Biochemist: This site on a gammaproteobacterial cytochrome c mixes greasy side chains with charged ones, so a nanobody has to fit a surface where only some groups readily give up their water.

The target is: MPYKSKILWIFCSLHWTAVSGSAENNGEQLFLENCAECHQVDGKGIPNIYPALAGNELVQASGEDVALVLIIGRGEMPSFDGAISSEEMASIINYVRNSFGNKGESITGKSIESLQ

The starting binder is: QVQLVESGGGLVQAGGSLRLSCAASGRNFRYYAMGWFRQAQGKEREFVATILASGRSTYYTNSVKGRFTISRDDATNTVYLQMNSLKPEDTAIYYCAAVLIGDLGYPDDEEDFDYWGQGTQVTVSS

Structure prediction before any mutation:
Amino acid sequence: MPYKSKILWIFCSLHWTAVSGSAENNGEQLFLENCAECHQVDGKGIPNIYPALAGNELVQASGEDVALVLIIGRGEMPSFDGAISSEEMASIINYVRNSFGNKGESITGKSIESLQ
Amino acid sequence: QVQLVESGGGLVQAGGSLRLSCAASGRNFRYYAMGWFRQAQGKEREFVATILASGRSTYYTNSVKGRFTISRDDATNTVYLQMNSLKPEDTAIYYCAAVLIGDLGYPDDEEDFDYWGQGTQVTVSS
């Protein structure tokens, strides 16, 4: 069965890792899966192409405004409304706001749901 | 898509206070960042203040910090500029502006905003 190899490839490319034990279980994994292709694993983006999340003033100032960016999307940043849950958005946002040298208060999936 | 109407301008003595209002019409006001700009006679229009869509993040030009406060009320689709300790240098036409949030930055330049009101005159007499 040739597609058994493709199935095994899919399972093998599912990287279970605690991602070097660095962070919150779900938020870091969701960031790597949904965000890091553009923003990079270190959150530094690509100059003049994808904005940095590391040291970003909006990212640190307001989790609700970051959530609105995810909900609305713009340009090459897709809308995540309907693609990931509000709880998943909260996990990603809390990870980003407390990684890459950022510091920000946690937000909840419930508060994100109220913005939708 | 969005229409903006300013009100609350007028004549006030130096040291006085004035509150500007900007009524927004259209859907999804909660998704817009809002700003105030002003243009004095013979000068370019300049940034005054911005408030992001959540209402939690504000940014001010240096000359108004501590004197002006931007706020928003999503229930009435209104943004406000409370102006205290007014000076003759604050005399200008004040414009409300709006842009759909979607960038990771504070909109603080004319080119960042898509929708504009007609303006309201504020005159501060010495």

Structural biologist: Every structure here, and every verdict on whether a swap helps binding, hurts it or leaves it alone, is computed rather than measured. Each trial is compared with the parent, the best design up to then. Numbering is sequential along each chain, not by an antibody scheme.

Biochemist: What does S54K, in the binder's CDR2, do?

Structural biologist: It is computed to be unfavorable. A small hydroxyl side chain becomes a long, positive one, but neither the start nor the variant can be placed reliably on the target, so contacts offer no explanation.

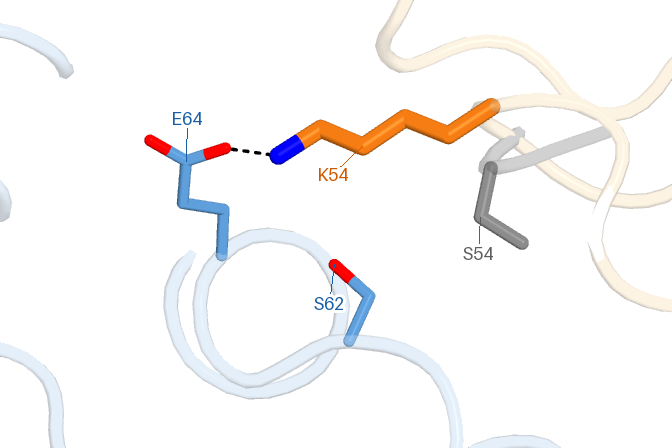
S54K near target S62 and E64, with the old binder laid onto the new pose, the old side chain gray, the new one orange and target residues blue. Each close-up shows one of several predicted models, with close polar atoms joined by dashes; the description keeps to bonds found in a majority of the models.

Biochemist: And arginine there, S54R?

Structural biologist: Computed binding goes down, and the pose is still uncertain. The two results suggest that long, positive side chains suit this position poorly. The start remains the parent.

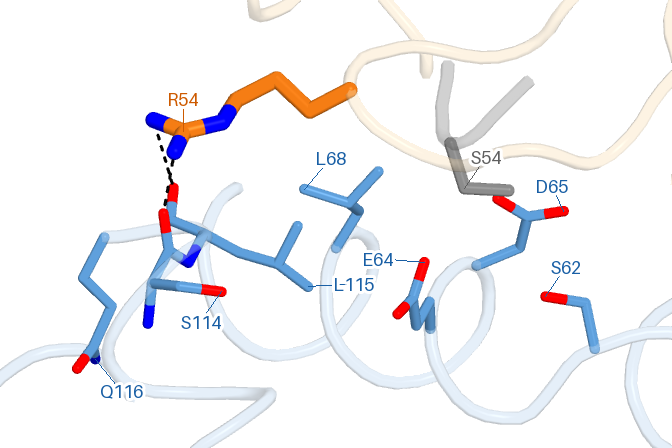
S54R with target residues including S62, E64, D65 and L68.

Biochemist: What about A53P, next door?

Structural biologist: That is a large predicted gain. The binder now has a well-defined pose, with its P53 resting against target L68. Proline offers leucine a nonpolar ring and also restricts the backbone, so it may both add packing and hold CDR2 in a useful shape. This becomes the parent.

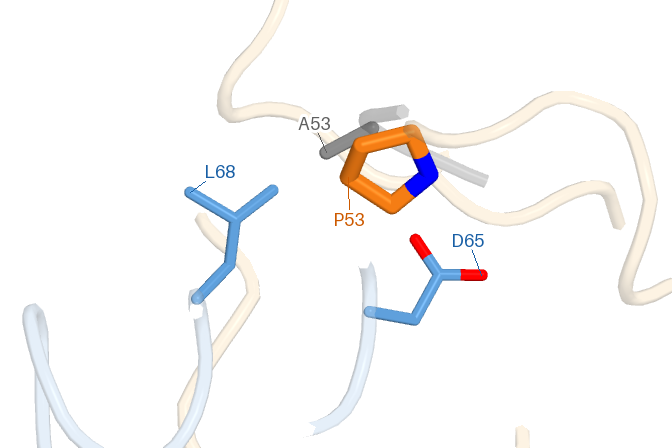
A53P with target D65 and L68.

Biochemist: How does Y31V fare in CDR1?

Structural biologist: It is less likely to bind, by the model. Binder Y31 lies against target L68 and I72 and hydrogen-bonds to the backbone of target L115. Valine only grazes the first two and loses the bond. It is hydrophobic but probably too short, and the parent keeps tyrosine.

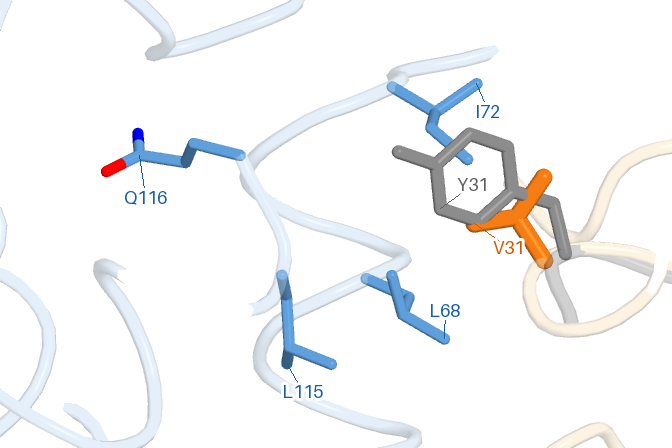
Y31V with target L68, I72, L115 and Q116.

Biochemist: And its neighbor, R30Y?

Structural biologist: Computed binding is about unchanged. Binder R30 hydrogen-bonds to the backbone of target S114 and leans on target L115, whereas tyrosine just brushes target L68 and L115. The arginine's contacts seem to contribute little overall. The swap is not kept.

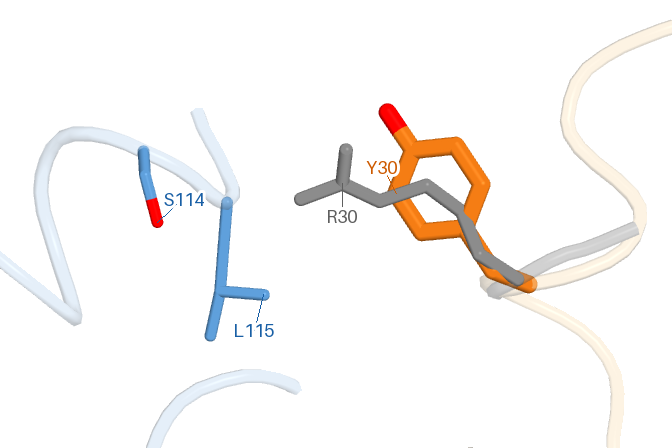
R30Y with target S114 and L115.

Biochemist: Back in CDR2, what happens with L52R?

Structural biologist: It brings a large predicted loss. Binder L52 sits against target L58 and D65, and with arginine there is no longer a dependable pose. One might expect pairing with the aspartate, but the space may suit a compact hydrophobe better than a long side chain whose charge is costly to bury. Leucine stays.

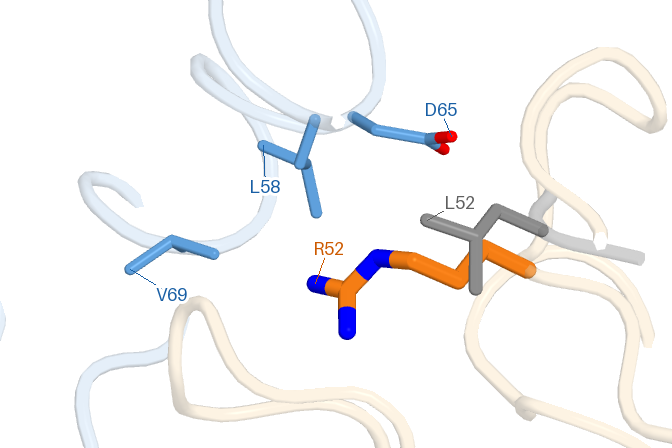
L52R with target L58, D65 and V69.

Biochemist: What about R30T/G102S/Y106G, spanning CDR1 and CDR3?

Structural biologist: Together they are computed to be roughly neutral, so the parent stands. Binder G102 has a backbone-to-backbone hydrogen bond with target R74. Serine still bonds to that residue through its backbone, and adds packing on target V69 and I72 and a bond to the backbone of target G73. But binder T30 gives up the arginine's contacts and merely skims target L68, while binder G106 loses the tyrosine's faint contact with target E57, L58 and A61.

The pose also shifts. Binder P107 meets target E57, but binder L52 leaves target L58, and binder Y31 and S57 lose their hydrogen bonds to target L115 and D65, respectively. The gains and losses plausibly cancel.

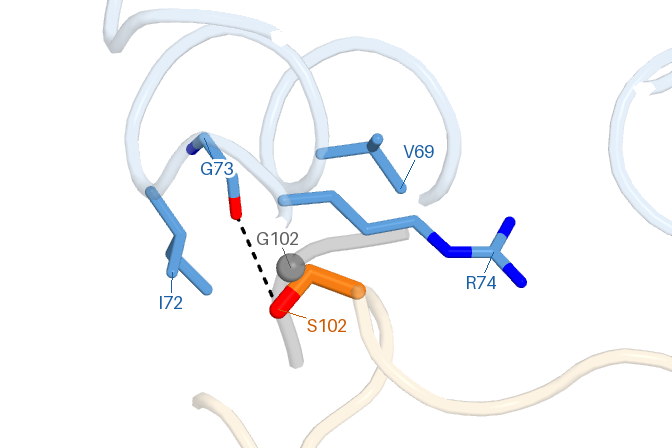
G102S with target V69, I72, G73 and R74.

Biochemist: D103R reverses a charge in CDR3. What follows?

Structural biologist: Computed binding goes up, and the swap joins the parent. The aspartate hardly reaches target L58 and V69, whereas the arginine lies against target R74. That puts like charges close together, although arginines can stack their flat guanidinium groups. Removing a carboxylate from beside hydrophobic residues may also help. Still, binder L100 loses its backbone bond to target R74 and binder L104 leaves target P51, so the contacts explain this only partly.

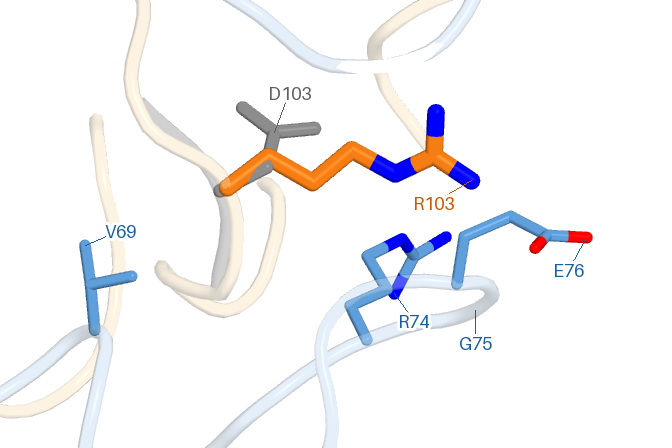
D103R with target V69, R74, G75 and E76.

Biochemist: Returning to CDR1, how does Y31R do?

Structural biologist: The model rates it more likely to bind, and it is carried forward. Like tyrosine, arginine covers target L68 and I72 and hydrogen-bonds to the backbone of target L115. Given the valine result, this position seems to need reach and a hydrogen-bond donor.

Why arginine does better is less clear. Elsewhere, binder L100 gains packing on target I72, and binder Y106 a hydrogen bond to target E57. Meanwhile, binder R30 loses its packing on target L115, and binder L52 and S57 lose their contacts with target D65.

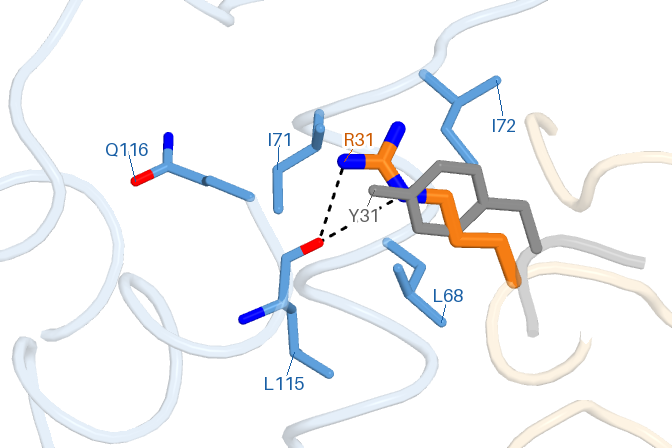
Y31R with target L68, I71, I72, L115 and Q116.

Biochemist: What does L100F do in CDR3?

Structural biologist: It is a predicted loss, so leucine remains. Both side chains rest on target I72, and the contacts do not explain the difference. Perhaps the rigid ring fits less comfortably than a branched chain.

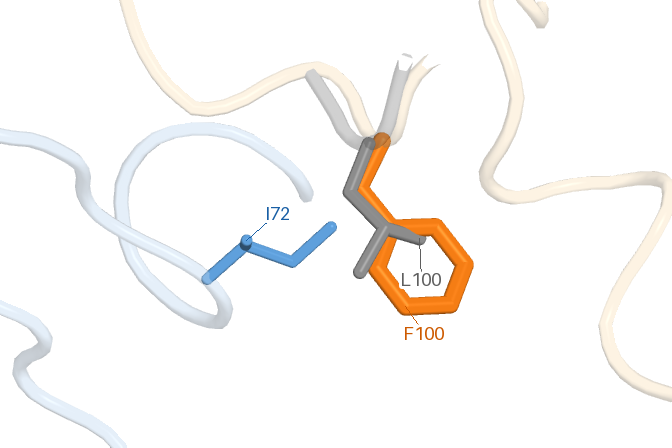
L100F with target I72.

Biochemist: And L52R/G102N/G105A, across CDR2 and CDR3?

Structural biologist: Computed binding goes down sharply, and the set is dropped. In the parent, binder L52 packs against target L58, binder G105 grazes that same residue, and binder G102 bonds to the backbone of target R74. The variant has no trustworthy pose to compare. L52R is the likely culprit, given its large predicted loss alone on an earlier parent, but the effects of the two glycine swaps cannot be separated out.

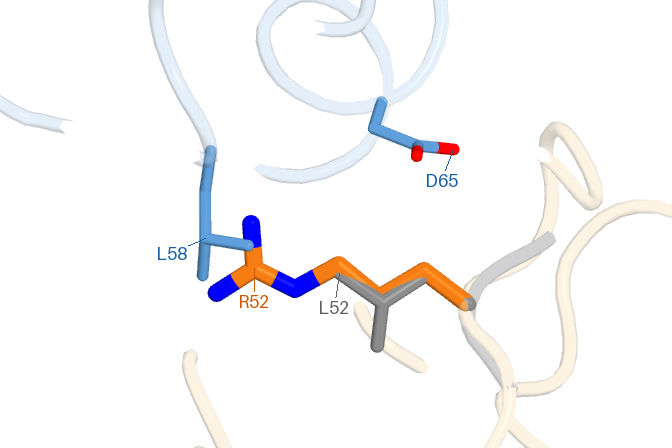
L52R with target L58 and D65, the variant laid onto the earlier design's pose.

Biochemist: What about R56K/Y106I/E111S, in the same two loops?

Structural biologist: The combination is computed to be favorable and becomes the parent. Binder R56 only skims target A61 and S62, while lysine forms a salt bridge with target E64. Binder I106 gives up the tyrosine's hydrogen bond to target E57, but packs along that glutamate and still meets target L58. Binder position 111 makes no lasting contact before or after.

Around them, binder L52 moves from target L58 to D65, binder I101 picks up target L58, and binder R103 has its charge near target R74 again. Binder R31 loses packing on target L68, and binder S54 a hydrogen bond to target S62. The salt bridge and aliphatic packing are plausible contributors, but no swap is tested alone.

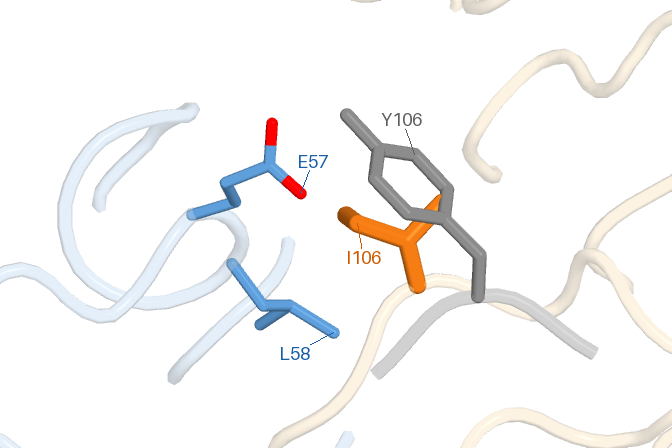
Y106I with target E57 and L58.

Biochemist: How does N28G/D108S/F113Y come out?

Structural biologist: There is essentially no predicted change, and the parent is kept. Binder position 28 in CDR1 and positions 108 and 113 in CDR3 have no stable contact with the target, with either the old or the new residues.

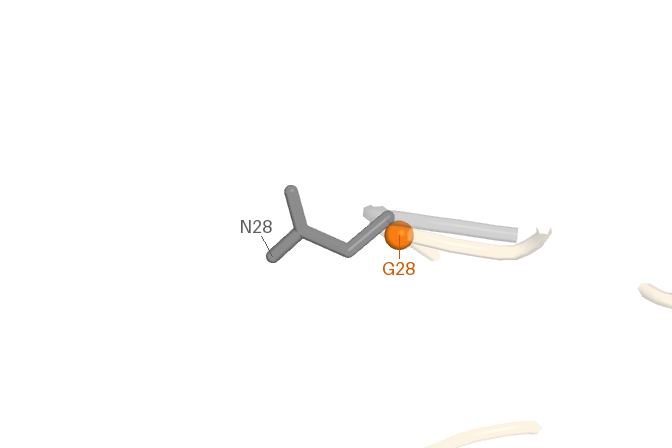
N28G, with no target residue close enough to draw.

Biochemist: And D108S alone?

Structural biologist: Computed binding stays about level. Neither aspartate nor serine engages the target steadily, so this charge appears to matter little. The swap is left out.

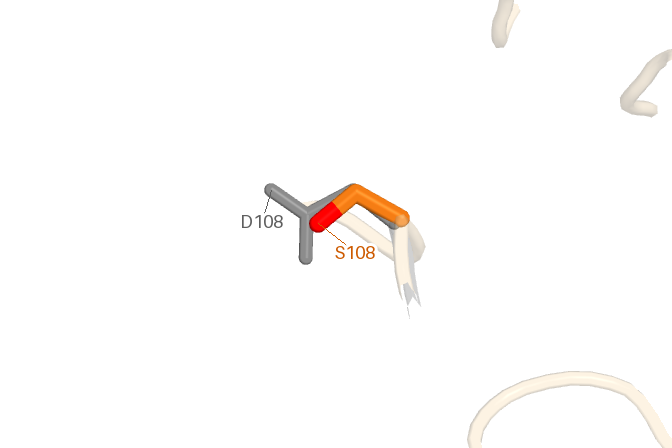
D108S, with no target residue within drawing range.

Biochemist: And F113Y alone?

Structural biologist: It too is computed to be about neutral and is not adopted. The added hydroxyl finds no lasting partner on the target. These single swaps argue against large opposing effects hiding in the triple.

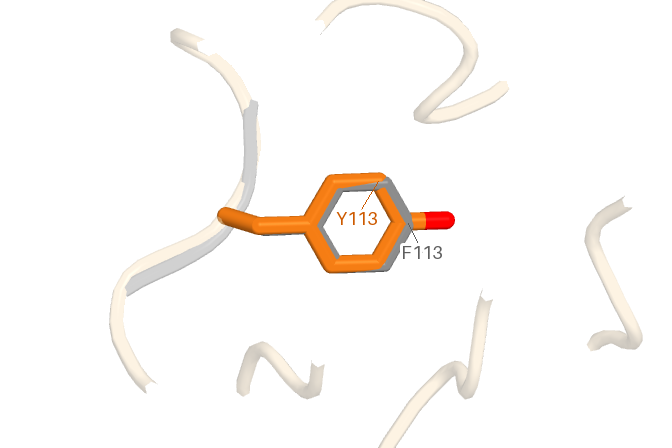
F113Y, with no target residue near enough to show.

Biochemist: Which design is best overall?

Structural biologist: The one carrying Y31R/A53P/R56K/D103R/Y106I/E111S. By the model, it is far more likely to bind than the start, and its interface is predicted with confidence.

Its sequence is: QVQLVESGGGLVQAGGSLRLSCAASGRNFRRYAMGWFRQAQGKEREFVATILPSGKSTYYTNSVKGRFTISRDDATNTVYLQMNSLKPEDTAIYYCAAVLIGRLGIPDDESDFDYWGQGTQVTVSS

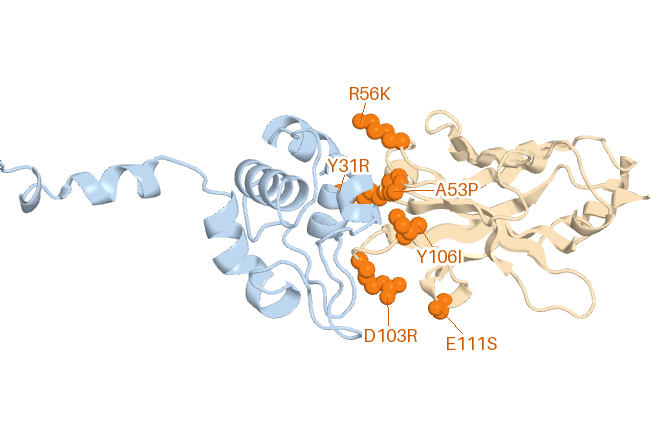
The whole final complex, with the target pale blue, the binder pale orange and side chains that differ from the start as orange spheres.

Biochemist: So what does this target want from a binder?

Structural biologist: The predictions favor aliphatic packing across its helices, supported by polar contacts. The clearest single gain is proline at binder position 53, against target L68. Binder L100 covers target I72, binder I101 target L58 and L68, binder L104 target V69, and binder I106 target E57 and L58. At binder position 31, they favor a long donor that reaches the backbone of target L115, arginine being the best tried. At binder position 103, they prefer arginine to aspartate, even beside target R74.

Among the other modelled polar contacts, binder S54 hydrogen-bonds to target D65, and the backbones of binder G102 and L104 bond to target R74 and N56, respectively. Salt bridges join binder K56 to target E64 and binder D114 to target R74, though no trial isolates either.

The predictions argue against arginine in place of binder L52 above all, and also against lysine or arginine at 54, valine at 31 and phenylalanine at 100. They show little to gain from the swaps tried at binder positions 28, 108 and 113, which make no steady contact with the target.